# An antibody Fv against an NlpC/P60 domain-containing protein

The starting design was an antibody Fv that sat with both chains against an NlpC/P60 domain-containing protein. All structures and binding outcomes here come from computation, not measurement.

Target: MDSGRSPGDHARGAARQGAYAGGAEAEAGAGVREPGGGADRVTERLPAEFWATPYVGRRYPGSRSVAERPGLAEGANCQLFAYAVLAHFGLHVPAWRSSDLWADTERSVRVRTPEPLDLALFNRADDAWGAHVGVVAGEGLVLHLCAEVGRPAVWPPGAFAARERYRTLLGHKRLRAS

Starting design: VH: QVQLQHSGGGLEQPGGSLRISCAASGFDFDDTWMSWVRQAPGKGLQWVSTITPDGSFAHYADSVRGRFTVSRDTSKNMVYLQMNSLRVEDTALYYCVKQLAVFDFWGQGTLVTVSS VL: DIQMTQSPATLSVSPGETVTLSCRASQSIAFALAWYRHKAGQAPMILVSGASILESGAPARFSGSGYGTEFTLTITSLQSEDFAVYYCLQQFGLAFTFGQGTKVEVK

Predicted complex (target, then binder):
Amino acid sequence: MDSGRSPGDHARGAARQGAYAGGAEAEAGAGVREPGGGADRVTERLPAEFWATPYVGRRYPGSRSVAERPGLAEGANCQLFAYAVLAHFGLHVPAWRSSDLWADTERSVRVRTPEPLDLALFNRADDAWGAHVGVVAGEGLVLHLCAEVGRPAVWPPGAFAARERYRTLLGHKRLRAS
Amino acid sequence: QVQLQHSGGGLEQPGGSLRISCAASGFDFDDTWMSWVRQAPGKGLQWVSTITPDGSFAHYADSVRGRFTVSRDTSKNMVYLQMNSLRVEDTALYYCVKQLAVFDFWGQGTLVTVSS
Amino acid sequence: DIQMTQSPATLSVSPGETVTLSCRASQSIAFALAWYRHKAGQAPMILVSGASILESGAPARFSGSGYGTEFTLTITSLQSEDFAVYYCLQQFGLAFTFGQGTKVEVK
């Protein structure tokens, strides 16, 4: 069983099945998302300081460590990093754990066709508890920070699918314009 | 003060085995990625292997995968590289490296020589 | 694996000169690039991370730039300790790849 205390991608112990099965989704309006480049470059427009962020599992959104020392300078888990990326682009995500992010319908919507700055959720099974969170960078690529790598990485779907921890893509969440 | 103390280098024959070690102090070893980087005589730097803080993942350069095994012992603050099926091309100075986002502290290295 | 190609292979210069070293990746690595100085008989020293972030302890005369596949390191007013071999390192993938190095030597 994954720990309920740390919702990041690094939960111990603990899930199952191969294939992704999403729920029904509605397309959200674009809001402040990508103003029109084709191969929009979340990674090109992300300041170099983000790329120096080390993985620190205890630094998740809402944790004491983050409350005491905000920002990425002391490191981040997958969620803190993903939400900081969105914040840089003007999209503000509450200090949600992965299951709260997935369940929310007021400030976000599940989408079938991902776009840059959508949040992608991965787990070993179709279970949002403890799911890994990354940021869609475009063309199927996901920018994320995980314990295996220890630093920000951009992975294609096959890299996630090749790992038991991430083999189930739960789906994508788009923040509503507020 | 960060220290990385090497041991275990030496001379071996092709096909032989050798284990090299690195003792770490002066930082939170349990929260730190550790890497091995080598430099063959007259050549550039080559990454060999990385191990995660809890030891749950290890990654290897293609040239050593299947022959080398990186491991760590948290109780002793030690990192090991077990080198099996050694080849002449494995001759190099092997650095133990403390890693967070970058390779930010390097030991002095230990020499491994593989020759018949 | 991502290949990193450095140029030039060797650079002969005098102290006080400004030099620029180049590094090219075989595919985009975004900003995930570091520069190291390696003096003979010493361990390598990190100079720049994230393509452009000067690391603590690195002299201010070093600066890096680049994104994607093309990166440079500039050394202004080259000092005696700067005659060394310089390596770029890609940090984008699980496998780290160094360039083959640029030797900066006294003219």

Numbering is sequential along each chain, and residues without a chain label belong to the target. The heavy-chain CDR-H1 and CDR-H2 covered the loop from Ala147 to Gly150, while CDR-H3 rested on Ala52 and Pro54. The light chain lay along the helical stretch from Thr43 to Trp51, and its CDR-L3 hydrogen-bonded to Arg151 through the backbone.

## The Ala147 to Val154 segment

The first candidate combined heavy-chain Trp33 to Phe and Thr52 to Ser, which together appeared to favor binding in the model. The smaller ring left Tyr55 but stayed on Ala147, Val149 and Gly150, and the serine gave up packing on Glu148. Heavy-chain Phe57 reached Ala147, and light-chain Gln91 and Phe92 reached Trp51, suggesting that less bulk let the Fv settle closer. This became the template.

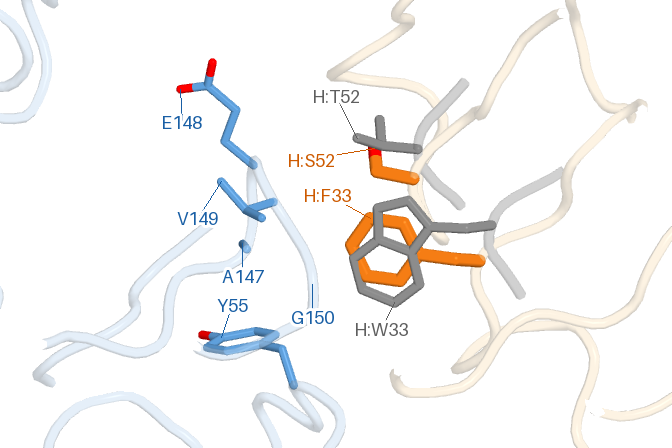
Heavy-chain Trp33 to Phe and Thr52 to Ser near Tyr55 and Ala147 to Gly150, with old side chains gray, new ones orange and target residues blue. These views use one predicted model apiece and draw its polar contacts as dashes; the description keeps to bonds found in a majority of the models.

Heavy-chain Phe33 to Leu was evaluated with light-chain Phe92 to Met, and the prediction was strongly unfavorable. No reliable pose emerged. Flexible side chains may have been poor substitutes for flat rings, one over the Gly150 loop and one against Trp51 and Val154.

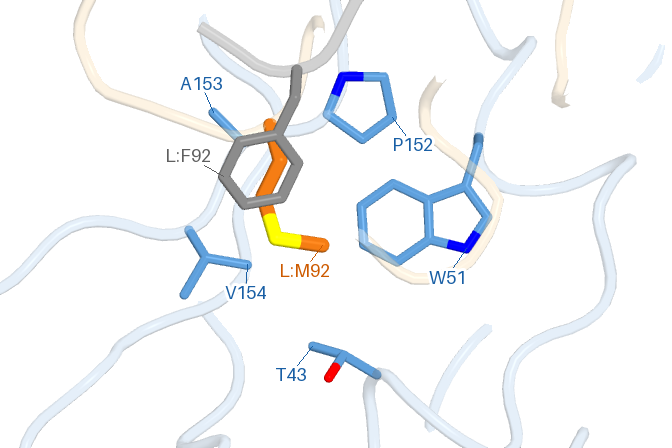
Light-chain Phe92 to Met near Trp51, Pro152 and Val154.

With light-chain Phe92 to Gln and Gly93 to Ile, predicted binding weakened sharply. Again the Fv could not be placed with confidence. Glutamine put a polar group on a hydrophobic patch, and branched isoleucine may have strained the backbone that bonded to Arg151.

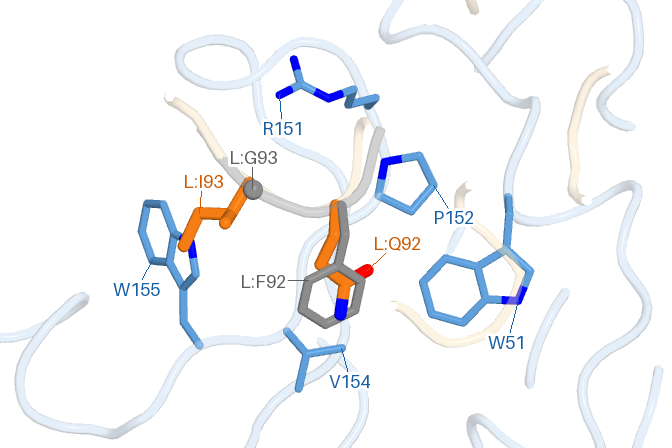
Light-chain Phe92 to Gln and Gly93 to Ile, overlaid on the template's pose near Trp51, Arg151 and Val154.

The candidate carrying heavy-chain Phe57 to Tyr with light-chain Ser49 to Trp and Phe96 to Val roughly kept the template's predicted strength. Tyrosine preserved the packing on Ala147 and Glu148, and tryptophan settled against Glu49 and Ala52. Valine only grazed Arg151, however, and the shifted pose lost two hydrogen bonds. Gains and losses perhaps cancelled, and the template stayed.

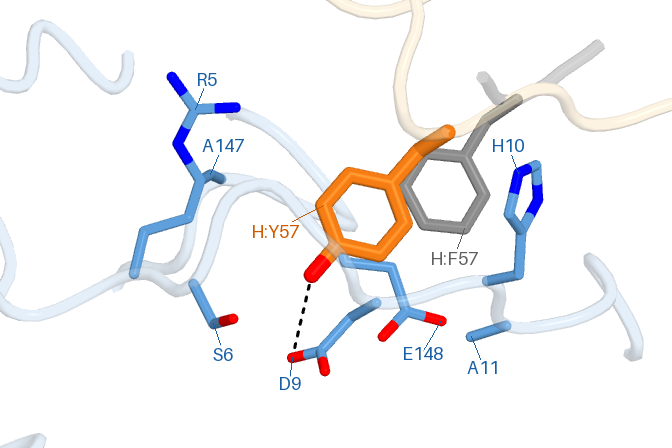
Heavy-chain Phe57 to Tyr near His10, Ala147 and Glu148.

## The helical face and Arg151

Light-chain Ile29 to Val and Phe31 to Gly were modeled next and appeared to enhance binding. Position 29 made no steady contact either way, while glycine surrendered the ring's packing on Leu46, Ala48 and Trp51. The pose shifted, and light-chain Tyr67 gained a hydrogen bond to the Thr43 backbone. The ring may have been obstructing a better fit. Both mutations were carried forward.

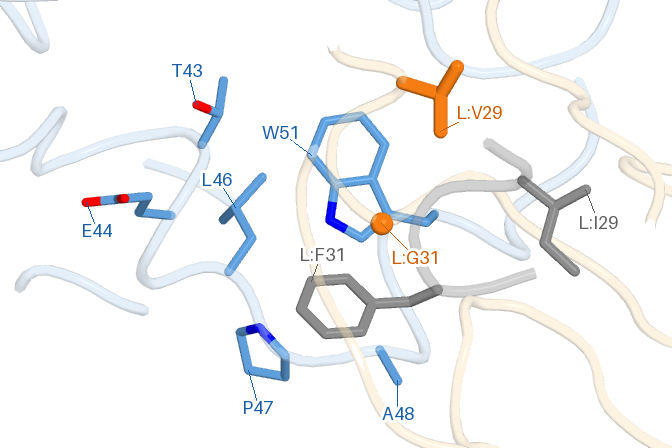
Light-chain Phe31 to Gly and Ile29 to Val near Leu46, Ala48 and Trp51.

Taken together, light-chain Ile53 to Lys, Gln91 to Leu and Phe96 to Pro improved predicted binding. Lysine left Ala48 but stayed against Glu49, a plausible charge match. Leucine lost the bond to the Trp51 backbone, kept its backbone bond to Arg151 and took up packing on that arginine as proline withdrew. In the adjusted pose, heavy-chain His59 hydrogen-bonded to Glu148. This became the new template.

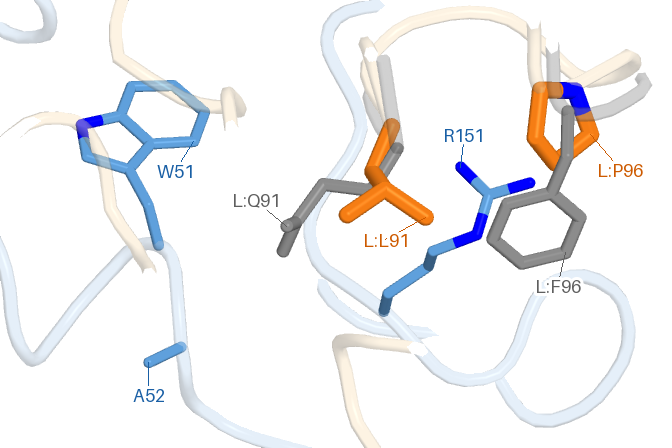
Light-chain Gln91 to Leu and Phe96 to Pro near Trp51, Ala52 and Arg151.

For heavy-chain Ala101 to Ser with light-chain Gly50 to Ser, the computed call was unfavorable. Both serines hydrogen-bonded to the Ala52 backbone, and the light-chain one also to that of Ala48. Yet packing on Thr53 disappeared, and light-chain Tyr67 changed bonding partners. The new bonds may not have repaid the cost of burying hydroxyls.

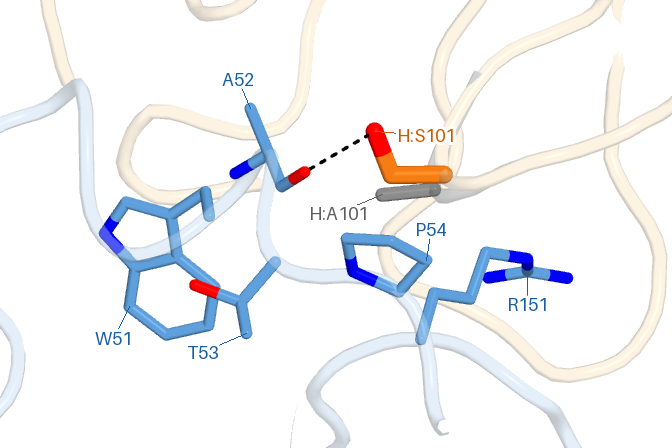
Heavy-chain Ala101 to Ser near Ala52, Thr53 and Pro54.

## Around Glu148 and Trp51

When heavy-chain Phe57 to Ser and light-chain Pro96 to Gly were applied, expected binding fell steeply. Serine still met Glu148 but no longer covered Ala147. Glycine, like proline, hardly reached Arg151, though it may have loosened CDR-L3.

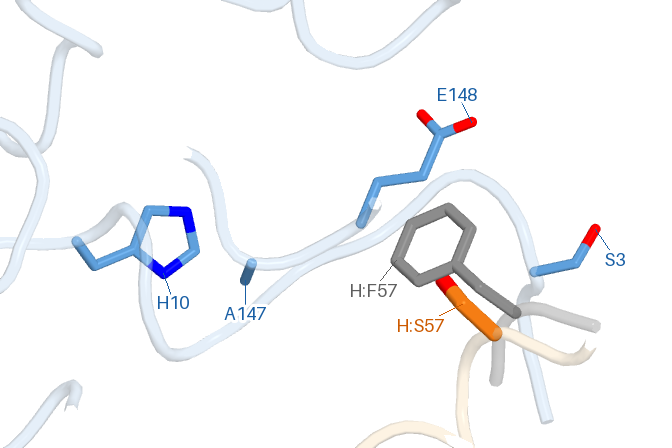
Heavy-chain Phe57 to Ser near Ala147 and Glu148.

The candidate with heavy-chain Asp31 to Tyr and Phe33 to Tyr, plus light-chain Gly93 to Trp, lost predicted strength against the template. The salt bridge to Arg58 became simple packing. Heavy-chain Tyr33 bonded to the Ala147 backbone but left Glu148 and Val149, while the tryptophan kept the backbone bond to Arg151 and reached Ala28. The lost charge pair and loop coverage were plausible costs.

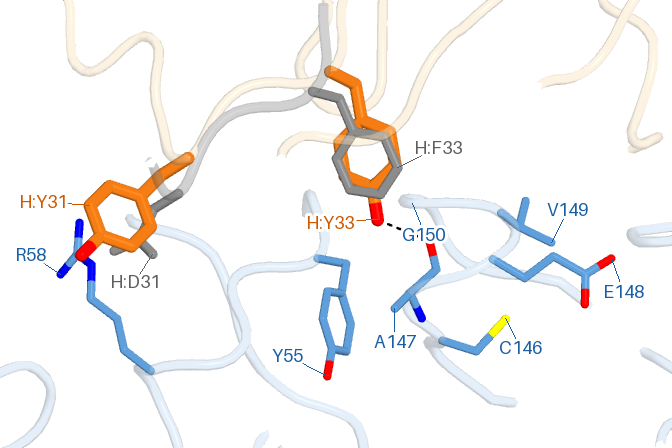
Heavy-chain Phe33 to Tyr and Asp31 to Tyr near Arg58 and Ala147 to Gly150.

Modeled as a pair, light-chain Gly31 to Ser and Ser52 to Asn appeared to impair binding. Light-chain Ser31 and Ala32 now packed against Trp51, and the asparagine, like its predecessor, only skimmed Ala48. These contacts did not explain the decline.

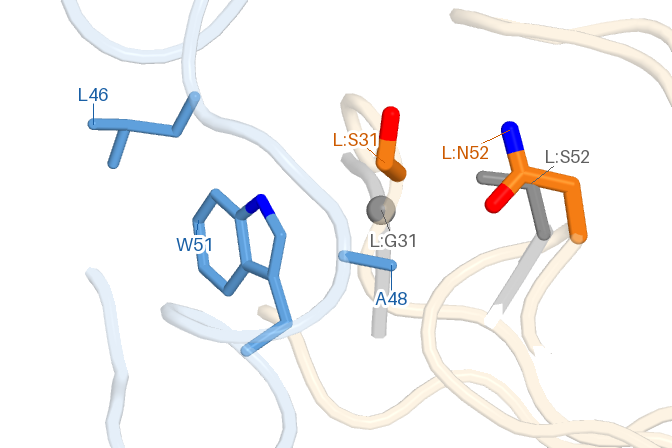
Light-chain Gly31 to Ser and Ser52 to Asn near Leu46, Ala48 and Trp51.

## The heavy-chain loops and their light-chain neighbors

Heavy-chain Ser52 to Asp, Asp54 to Ser and Ala101 to Leu together appeared neutral for predicted binding. The first two positions were peripheral before and after. Leucine exchanged Thr53 for Pro54, and as the pose moved, heavy-chain Val102 gained packing while Leu100 and Phe57 lost some. Contact seemed merely redistributed, and the template was kept.

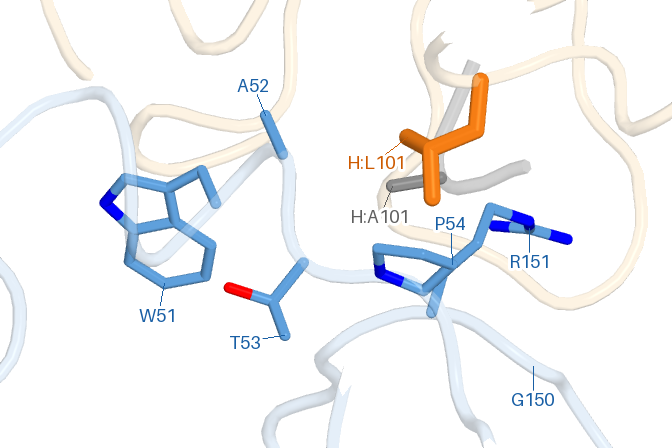
Heavy-chain Ala101 to Leu near Ala52, Thr53 and Pro54.

Heavy-chain Phe57 to Trp, evaluated with light-chain Leu91 to Arg, was predicted to be highly unfavorable. The Fv adopted a different pose, with tryptophan trading Ala147 for Arg163 and the new arginine abandoning Arg151 for Val149. Repulsion from Arg151 could have contributed, as could the larger ring.

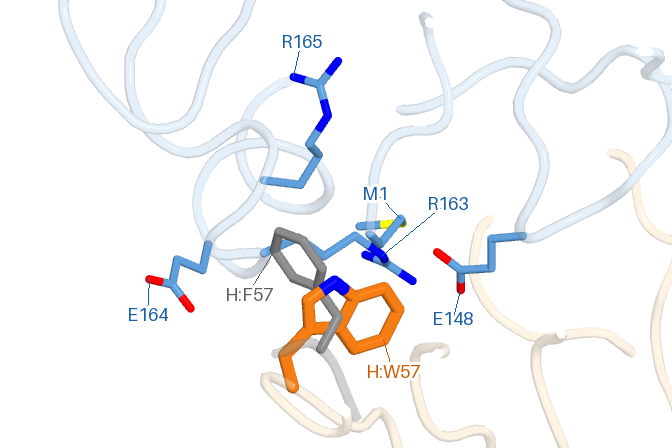
Heavy-chain Phe57 to Trp near Glu148 and Arg163, with the template overlaid on the new pose.

With heavy-chain Phe33 to Trp and Phe57 to Tyr, and light-chain Ser52 to Gly, modeled binding weakened greatly. Tryptophan regained Tyr55 and bonded to the Ala147 backbone, but the pose slid. Tyrosine lost Ala147, glycine made no steady contact, and light-chain Tyr67 lost its bond to Thr43. Since the same tyrosine mutation had appeared in a neutral candidate, crowding by tryptophan seemed the likelier cause.

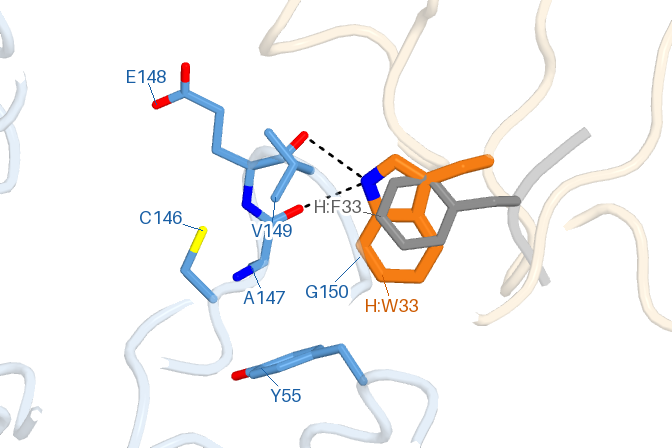
Heavy-chain Phe33 to Trp near Tyr55 and Ala147 to Gly150.

The candidate combining heavy-chain Phe33 to Val with light-chain Gly31 to Asp and Gly50 to Tyr lost much predicted strength. It gave no dependable pose. Valine may have been too short to cover the loop, while replacing both glycines added charge and bulk beside Trp51.

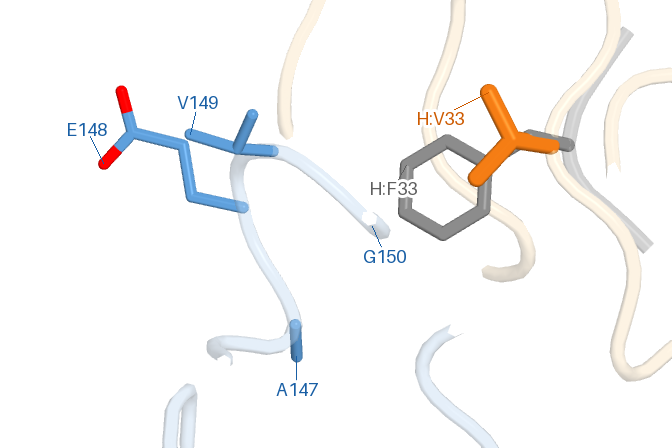
Heavy-chain Phe33 to Val, overlaid on the template's pose near Ala147 to Gly150.

Heavy-chain Phe33 to Ile, modeled with light-chain Gly31 to Ala and Ser49 to Tyr, appeared to impair binding severely. Isoleucine retained only Gly150, and as the pose shifted, heavy-chain Phe57 left Ala147 and light-chain Tyr67 lost a bond to Thr43. New packing by the alanine on Ala48 and Trp51, and by the tyrosine on Ala52, apparently could not compensate.

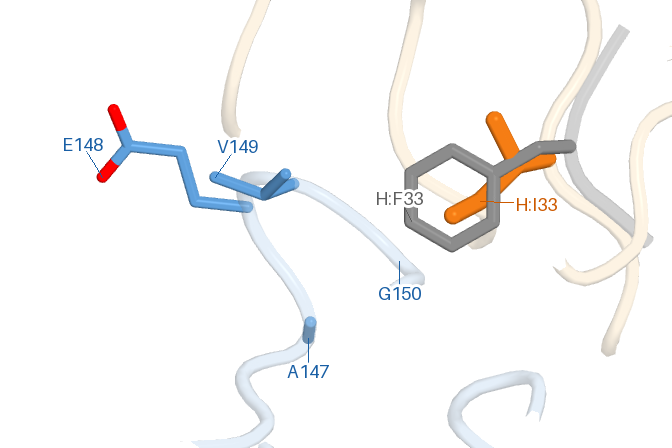
Heavy-chain Phe33 to Ile near Ala147 to Gly150.

## What the target asks of a binder

The best design was the sixth candidate, which had a confidently modeled interface and was predicted to bind far better than the start. It carried heavy-chain Phe33 and Ser52 with light-chain Val29, Gly31, Lys53, Leu91 and Pro96.

Final design: VH: QVQLQHSGGGLEQPGGSLRISCAASGFDFDDTFMSWVRQAPGKGLQWVSTISPDGSFAHYADSVRGRFTVSRDTSKNMVYLQMNSLRVEDTALYYCVKQLAVFDFWGQGTLVTVSS VL: DIQMTQSPATLSVSPGETVTLSCRASQSVAGALAWYRHKAGQAPMILVSGASKLESGAPARFSGSGYGTEFTLTITSLQSEDFAVYYCLQLFGLAPTFGQGTKVEVK

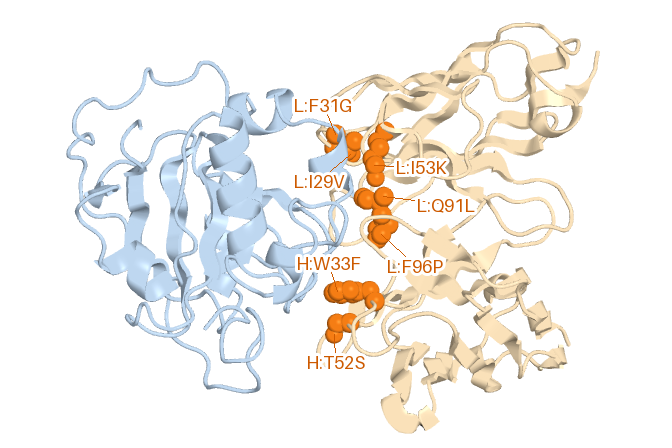
The final complex, with the target pale blue, the binder pale orange and side chains that differ from the start as orange spheres.

Mutations always came in groups, so individual preferences remain inferences. On the heavy chain, the predictions favored phenylalanines at 33 and 57 covering Ala147 to Gly150, His59 bonding to Glu148, an acidic residue at 31 facing Arg58, and nonpolar residues at 100 and 101 over Ala52 to Pro54.

On the light chain, they favored Phe92 on Val154, a CDR-L3 backbone free to bond to Arg151, and leucine at 91 packed against that arginine. Along the helical face, they favored glycines at 31 and 50, lysine at 53 beside Glu49, and Tyr67 on Thr43 and Glu44.

They argued against aliphatic or larger aromatic replacements for heavy-chain Phe33, losing the ring at heavy-chain 57 or light-chain 92, and positive charge at light-chain 91. Extra contacts near Trp51 often accompanied weaker predicted binding, so the helical face seemed best served by leaving it room.